The target was the acyl-CoA thioester hydrolase YbgC from Gammaproteobacteria.

Target sequence: MRFHKLGNIQMEKKSHHKWPIRVYYEDTDAGGVVYHARYVAFFERARTELLREKGFSQIALLEQDVAFAVRKMNLEFHRPAVLDDSLIVETVINKVNHASIQFHQSLYNSQNGLLLSEANVVVASVSKQNMKAIRLPGFIKVGFSCE

Starting minibinder sequence: SKAEEAQRKKEREELAEYVDDLVTAVINLLNNSKNKSEEIKQVRNQFFVLDDQFWDVKEEAEKNDSEEKLEKMIKIYYQKIDKYRQLKKLAQ

Predicted structure:
Amino acid sequence: MRFHKLGNIQMEKKSHHKWPIRVYYEDTDAGGVVYHARYVAFFERARTELLREKGFSQIALLEQDVAFAVRKMNLEFHRPAVLDDSLIVETVINKVNHASIQFHQSLYNSQNGLLLSEANVVVASVSKQNMKAIRLPGFIKVGFSCE
Amino acid sequence: SKAEEAQRKKEREELAEYVDDLVTAVINLLNNSKNKSEEIKQVRNQFFVLDDQFWDVKEEAEKNDSEEKLEKMIKIYYQKIDKYRQLKKLAQ
């Protein structure tokens, strides 16, 4: 072949982002157990705050006609979260493709360290104007490499 | 020929996967780097200019396939590898 895969590039250490969540009444059923749909919201908030910390405010994204759309989400539910739990979402960027980002997210009870749920999420970059898939802009890729 | 076109399309997609893996590696490398100098930022910026060029050529090749465009994509891929190696040295 005229070209080769560069070996051992996956050895680069991945960075982790943490976001705290408190379980409120609105998150729970009559028995104080968190509704499954609320886990999706917890994971979404954590991704939003990761992007904000990388410098991607909603205003900056709108100026560049960029939006993110979830294309795929796989969730695992290991243990229930309950009313008044203090939780942490840990988010890792597994892969940055030319038009999408793959996240792995874990939800922990912050007091006992138990894993409650996890998700694999694929987010596509789209044009806000027409919602068609677009190349992930270079300034976003650069921004992910910043503190 | 149709066989040659099909092979070039397969090679373009394979190369694109390698390029995306390289971008992910660069992002992780830079996030862990204590070196925040203008020198490392300049090489980072050159890497991402090459990334945009790669995808521009791939998009044109999907409209009008040619051996020349595949060879250009391969050249850019190796230029990106060179920038990655420079970034690794600077991040040490």

All structures and binding outcomes here were computed, and none was checked by experiment.

## Design 1: positions 11 and 78

The binder was changed from glutamate 11 to alanine and tyrosine 78 to methionine, with no net effect on predicted binding. In helix 1, Ala11 still lay against the target's Phe3 but gave up a salt bridge to Arg2. In helix 3, Met78 lost the tyrosine's contact with Phe3 and its hydrogen bond to the target's His4 backbone. These interactions appeared dispensable, and the starting design remained the baseline.

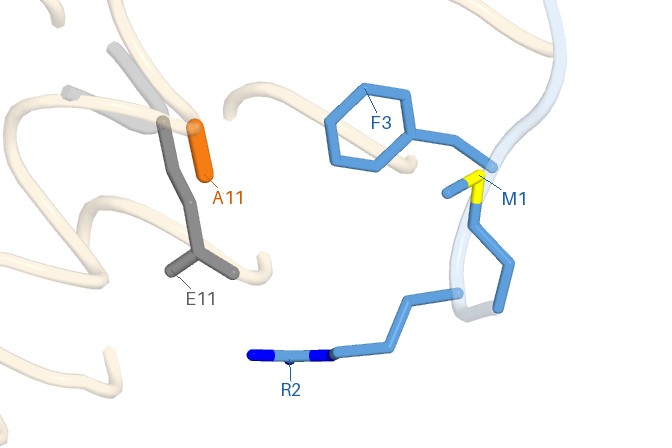
Glutamate 11 to alanine, with the old side chain in gray, the new one in orange and the target's Met1, Arg2 and Phe3 in blue. Here and below, any dashes link polar atoms that lie close in one sampled model; only those that persist from model to model count as bonds in the text.

## Design 2: positions 56 and 88

With aspartate 56 to histidine and lysine 88 to arginine, predicted binding moved neither up nor down. Arg88 in helix 3 preserved the positive charge and the salt bridge to the target's Glu12. His56 in helix 2 lost its hold on the target's Arg135, perhaps cheaply because the binder's Asp52 and Glu59 also paired with that arginine. The baseline was unchanged.

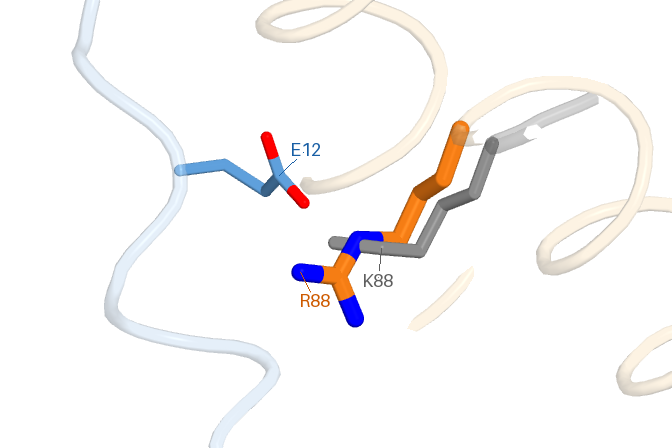
Lysine 88 to arginine, with the target's Glu12.

## Design 3: positions 51 and 77

For the variant with aspartate 51 to glutamine and tyrosine 77 to leucine, predicted binding strength shrank. Neutral Gln51 in helix 2 could not keep the salt bridge to the target's Lys141. Leu77 in helix 3 touched the target's Phe3 but, lacking a polar group, lost the hydrogen bonds to the backbone of His4 and Leu6. Either loss could have been responsible, and neither substitution was kept.

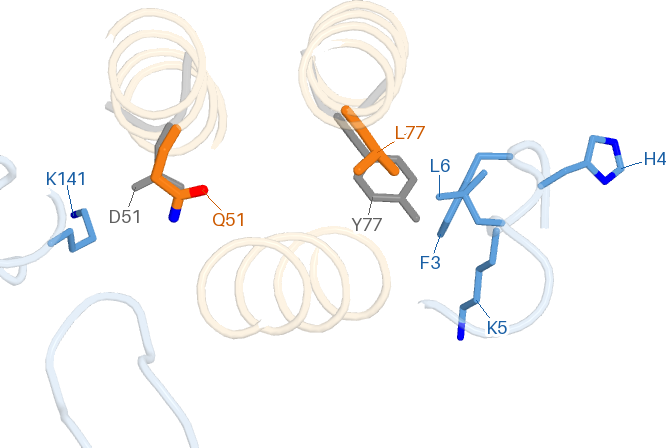
Tyrosine 77 to leucine and aspartate 51 to glutamine, with the target's Phe3, His4, Leu6 and Lys141.

## Design 4: positions 78 and 81

Through tyrosine 78 to leucine and isoleucine 81 to alanine, helix 3 was modified, and predicted affinity held steady. Leu78 made no lasting contact where tyrosine had met the target's Phe3 and His4, and small Ala81 hardly reached its Leu6. As in design 1, Tyr78 seemed to contribute little. The baseline stood.

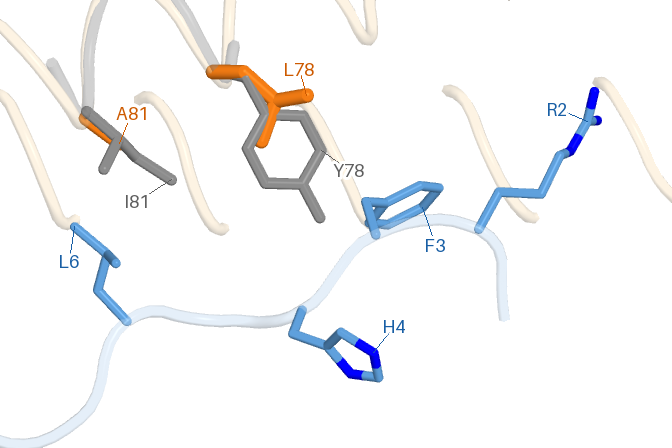
Tyrosine 78 to leucine and isoleucine 81 to alanine, with the target's Arg2, Phe3, His4 and Leu6.

## Design 5: positions 8 and 55

The binder bearing arginine 8 to tyrosine and tryptophan 55 to phenylalanine was predicted to engage the target more tightly than the baseline. Position 8 in helix 1 had no stable target contact before or after. Phe55 in helix 2 rested on the target's His98 and Arg135, as tryptophan had, and the binder's Asp20 now also packed against His98. The smaller ring may have made room, although the substitutions were not tested separately. This design became the baseline.

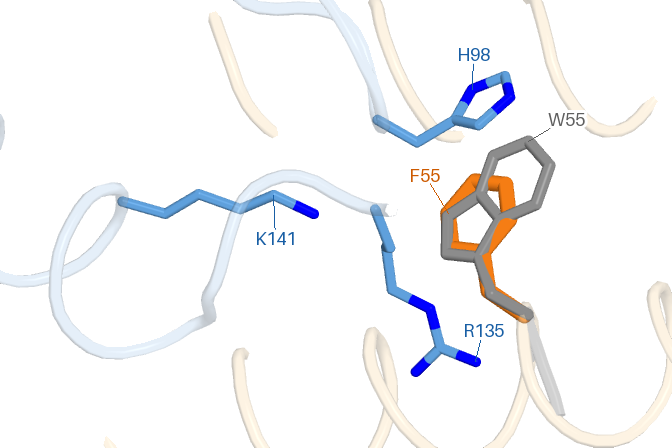
Tryptophan 55 to phenylalanine, with the target's His98, Arg135 and Lys141.

## Design 6: positions 31 and 58

Changing asparagine 31 to arginine and lysine 58 to phenylalanine enhanced predicted binding. In helix 1, Asn31 had touched the target's Ser145 and hydrogen-bonded to its Phe144 backbone. The longer Arg31 instead bonded to the Lys13 backbone, reached Ser15 and Glu147, and formed a main-chain hydrogen bond with Ser145. Phe58 in helix 2 only brushed the target's His98, where lysine had made no contact. Bridging separate target segments was the likelier source of the gain, and both substitutions entered the baseline.

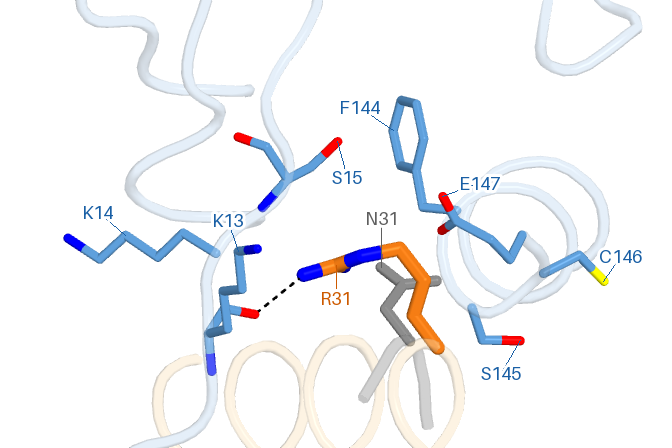
Asparagine 31 to arginine, with the target's Lys13, Ser15, Phe144, Ser145 and Glu147.

## Design 7: positions 28 and 48

With asparagine 28 to glutamine and phenylalanine 48 to valine, predicted binding went sharply downward. Gln28 in helix 1 shifted from the target's Glu12 to Met11 and Lys14, while the binder's Arg31 lost its bonds to Lys13 and Ser145. Val48 in helix 2 kept the target's Val142 and touched Gly138, but no longer covered Lys141. Both the displacement and the loss of a broad ring were plausible causes. The pair was discarded.

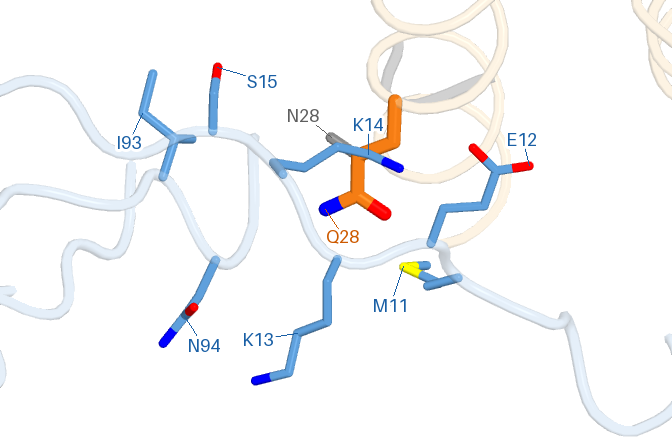
Asparagine 28 to glutamine, with the target's Met11, Glu12, Lys13 and Lys14.

## Design 8: positions 18 and 27

For tyrosine 18 to lysine and isoleucine 27 to tyrosine, both in helix 1, predicted binding strength shrank greatly. Lys18 kept the target's Phe3 but lost His4 and Lys5. Ile27 had fitted among the target's Val96, Lys141, Phe144 and Ser145, whereas Tyr27 met only Ile93 and Phe144. The binder's Arg31 again lost its bonds to Lys13 and Ser145, suggesting that the bulky ring had disturbed the helix's seating. The baseline was retained.

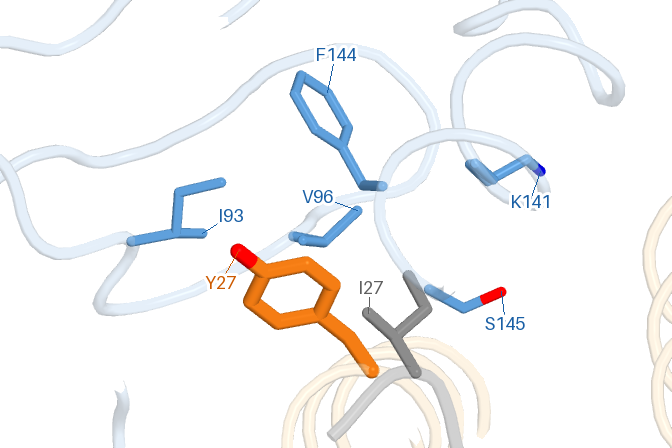
Isoleucine 27 to tyrosine, with the target's Ile93, Val96, Lys141, Phe144 and Ser145.

## Design 9: positions 59 and 77

The binder was modified through glutamate 59 to arginine and tyrosine 77 to arginine, and its predicted affinity fell. The charge reversal in helix 2 removed a salt bridge to the target's Arg135. Arg77 touched the target's Phe3 and bonded to the His4 backbone, but not to Leu6. As in design 3, the binder's Tyr18 also slipped off His4, hinting that Tyr77 helped to position this target loop. Neither substitution was carried forward.

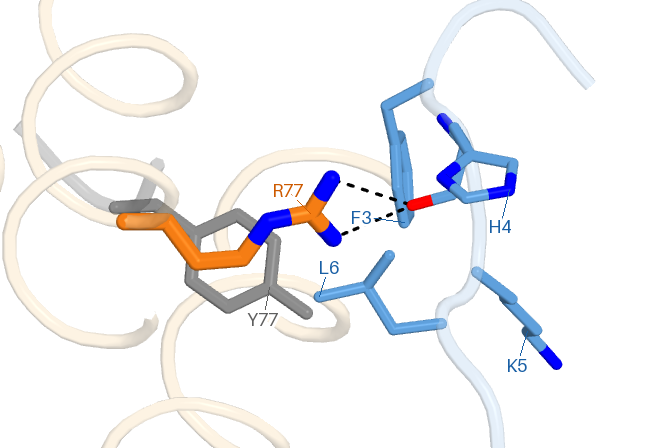
Tyrosine 77 to arginine, with the target's Phe3, His4, Lys5 and Leu6.

## Design 10: positions 27 and 29

The binder bearing isoleucine 27 to glutamate and leucine 29 to asparagine was predicted to bind far less tightly than the baseline. Glu27 kept the target's Phe144 and Ser145 but lost Val96 and Lys141; a carboxylate probably suited this largely nonpolar patch poorly. Nearby in helix 1, Asn29 lost the leucine's contact with the target's Glu12 and only grazed Met11. The design was set aside.

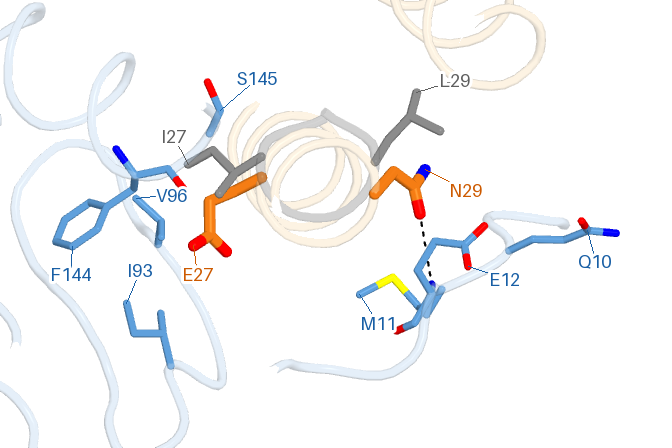
Isoleucine 27 to glutamate and leucine 29 to asparagine, with the target's Met11, Glu12, Val96, Phe144 and Ser145.

## Design 11: positions 21 and 31

Changing aspartate 21 to glutamate and arginine 31 to tyrosine had no net effect on predicted binding. In helix 1, Glu21 traded a salt bridge with the target's Lys95 for one with Lys5. Tyr31 bonded to the target's His16 backbone instead of Lys13, while still reaching Ser15 and Glu147 and keeping the main-chain bond to Ser145. Reach therefore seemed more important than charge at position 31. The baseline stayed.

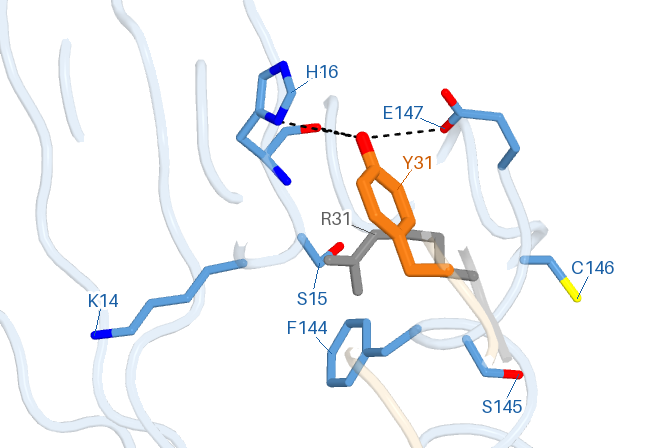
Arginine 31 to tyrosine, with the target's Lys14, Ser15, His16, Ser145 and Glu147.

## Design 12: positions 51 and 88

With aspartate 51 to arginine and lysine 88 to serine, predicted binding went steeply downward. Arg51 gained a hydrogen bond to the target's Leu136 backbone, but replaced the Lys141 salt bridge with a positive charge close to both Lys141 and Arg135. Ser88 lost only faint contacts with the target's Asn8 and Gln10, so repulsion at position 51 was the likelier cause. Both substitutions were dropped.

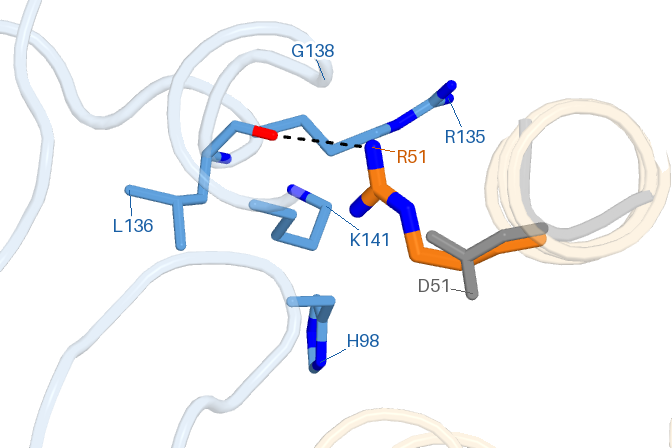
Aspartate 51 to arginine, with the target's Arg135, Leu136 and Lys141.

## Design 13: positions 14 and 85

For glutamate 14 to glutamine and arginine 85 to tyrosine, predicted binding strength stayed about the same. Gln14 in helix 1 kept the target's Phe3 and added Met1, while Tyr85 in helix 3 settled against its Leu6, which arginine had scarcely reached. Extra packing near the target's N-terminus apparently counted for little, and the baseline did not change.

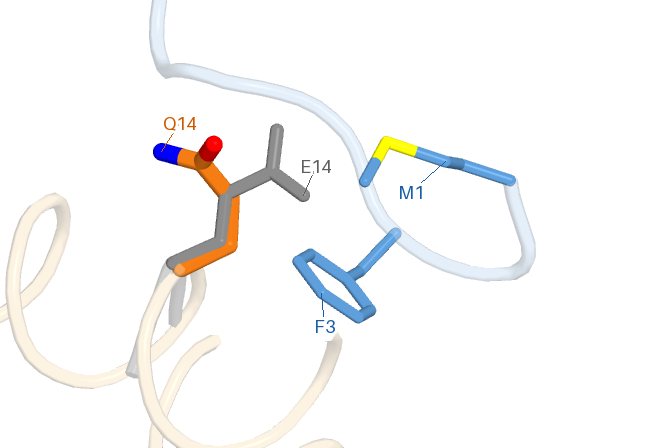
Glutamate 14 to glutamine, with the target's Met1 and Phe3.

## Design 14: positions 14 and 28

Through glutamate 14 to glutamine and asparagine 28 to aspartate, helix 1 was modified, and predicted affinity rose. Gln14 touched the target's Phe3, just as glutamate had. Asp28 kept the asparagine's size and its contact with the target's Glu12, and added a salt bridge to Lys14. Since Gln14 had brought no gain in design 13, this charge pair was the probable reason. Both substitutions joined the baseline.

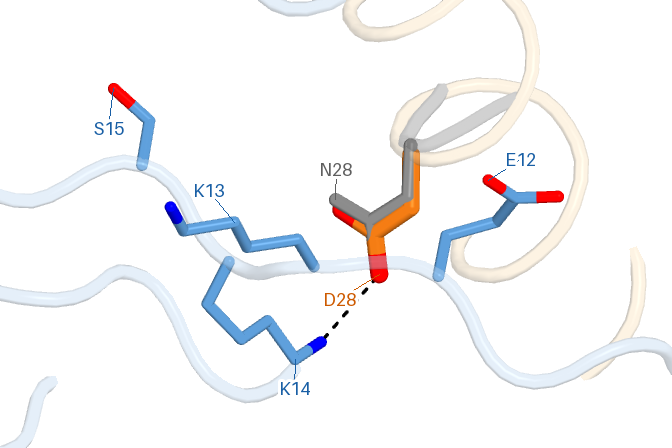
Asparagine 28 to aspartate, with the target's Glu12, Lys13, Lys14 and Ser15.

## Design 15: positions 27 and 55

The binder bearing isoleucine 27 to valine and phenylalanine 55 to glutamine was predicted to engage the target much less tightly than the baseline. The shorter Val27 retained only the target's Phe144. Gln55 stayed against the target's His98 and Arg135 and hydrogen-bonded to His98, but the binder's Asp20 lost its packing and a hydrogen bond there. The new polar contact apparently could not offset these losses, and the baseline was kept.

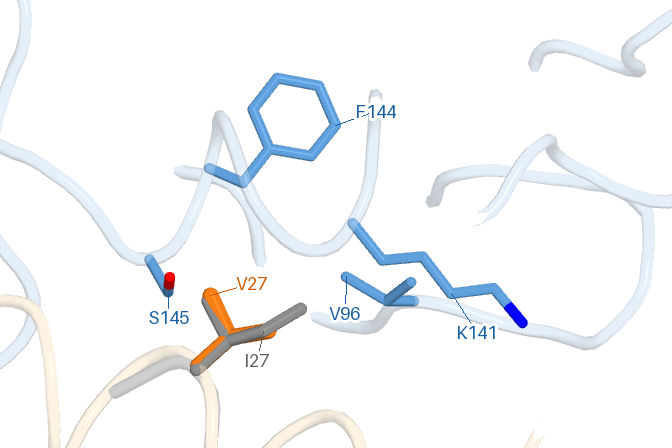
Isoleucine 27 to valine, with the target's Val96, Lys141, Phe144 and Ser145.

## Design 16: positions 20 and 48

Changing aspartate 20 to leucine and phenylalanine 48 to aspartate severely impaired predicted binding. The variant could not be placed reliably on the target, so its contacts were unknown. In helix 1, Asp20 had touched the target's Asn97 and hydrogen-bonded to His98, which a leucine side chain could not do. Asp48 put a charge where a ring had covered the target's Lys141 and Val142. Either might have been enough, and neither was kept.

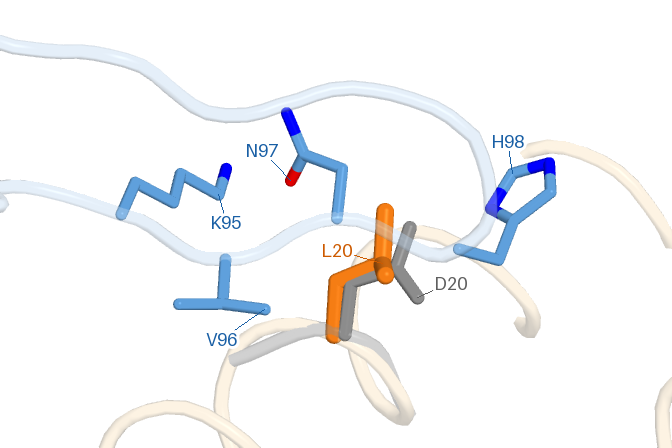
Aspartate 20 to leucine, with the variant laid onto the baseline's pose beside the target's Lys95, Val96, Asn97 and His98.

## Design 17: positions 70 and 71

With leucine 70 to glutamine and glutamate 71 to tyrosine, predicted binding showed no clear movement. In helix 3, Gln70 exchanged packing against the target's Arg2 for a hydrogen bond, and Tyr71 skimmed the same arginine from a previously uninvolved position. This edge of the interface seemed tolerant, and the baseline stood.

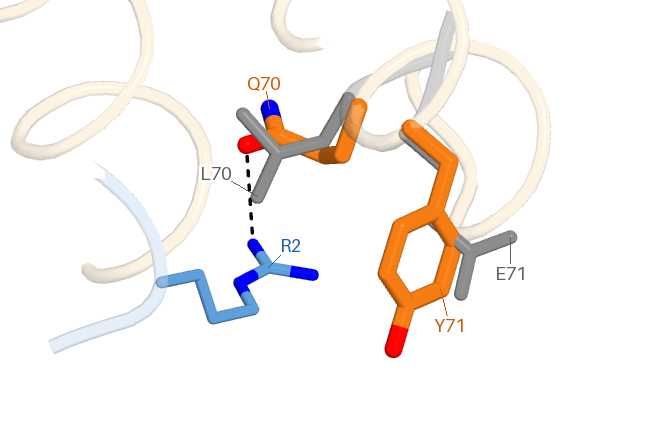
Leucine 70 to glutamine and glutamate 71 to tyrosine, with the target's Arg2.

## Design 18: positions 16 and 31

For alanine 16 to glutamate and arginine 31 to glutamine, predicted binding strength shrank. Glu16 in helix 1 hydrogen-bonded to the target's His98, which alanine had only grazed, but seemed to displace the binder's Asp20 from it. Gln31 fell back to the target's Phe144 and Ser145, much like the original asparagine, losing Lys13, Ser15, Glu147 and the main-chain bond. This again suggested a need for reach, and the pair was not retained.

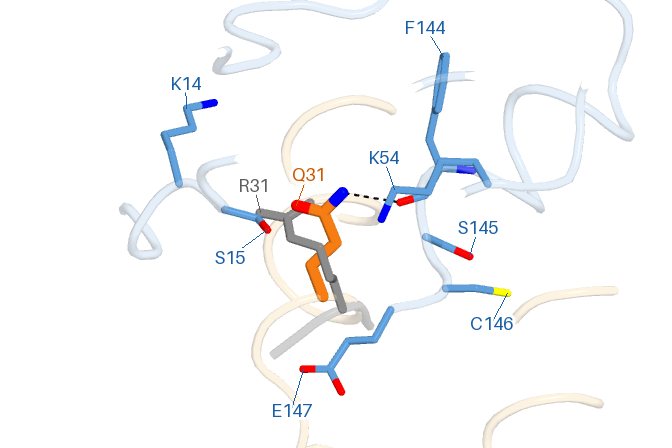
Arginine 31 to glutamine, with the target's Ser15, Phe144, Ser145 and Glu147.

## Design 19: positions 55 and 81

The binder was modified through phenylalanine 55 to histidine and isoleucine 81 to threonine, and its predicted affinity fell. His55 still met the target's His98 and Arg135, and Thr81 still met its Leu6, but the binder's Asp20 lost its grip on His98. Because alanine had been tolerated at position 81, the more polar ring at 55 was the stronger suspect. The baseline was unchanged.

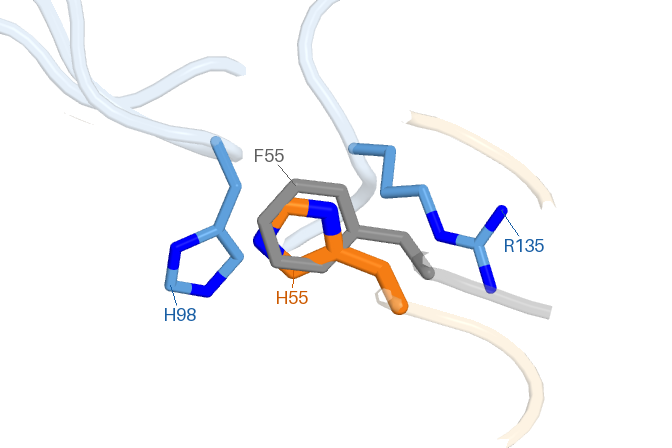
Phenylalanine 55 to histidine, with the target's His98 and Arg135.

## The final design

Design 14 was the best overall, with a confidently modelled interface and far better predicted binding than the start. It carried arginine 8 to tyrosine, glutamate 14 to glutamine, asparagine 28 to aspartate, asparagine 31 to arginine, tryptophan 55 to phenylalanine and lysine 58 to phenylalanine.

Final sequence: SKAEEAQYKKEREQLAEYVDDLVTAVIDLLRNSKNKSEEIKQVRNQFFVLDDQFFDVFEEAEKNDSEEKLEKMIKIYYQKIDKYRQLKKLAQ

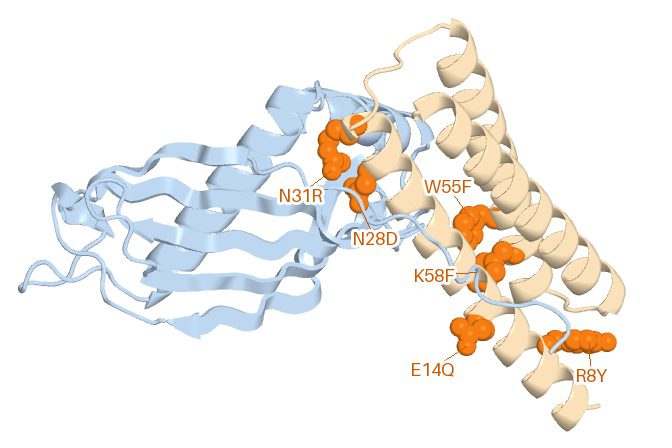
The final complex, with the target in pale blue, the binder in pale orange and the side chains that differ from the start as orange spheres.

## What the predictions favored

Substitutions came in pairs, so these preferences were inferred. In the binder's helix 1, the predictions favored isoleucine at 27 to fill the patch around the target's Val96 and Phe144; designs with a larger, smaller or charged residue there all fared much worse. They also favored short acids at 20 and 28, facing the target's His98 and Lys14, and a far-reaching arginine or tyrosine at 31, extending to its Ser15 and Glu147.

In helix 2, they favored phenylalanine at 48 against the target's Lys141 and Val142, phenylalanine at 55 against His98 and Arg135, and aspartate at 51 opposite Lys141. In helix 3, Tyr77 seemed worth keeping for its bonds to the target's backbone, while binder positions 11, 14, 56, 70, 71, 78, 85 and 88 tolerated change.

The predictions argued against positive charges facing the target's Arg135 and Lys141, polar replacements for the binder's Phe48 and Phe55, and new contacts gained at the expense of its Asp20 or Arg31.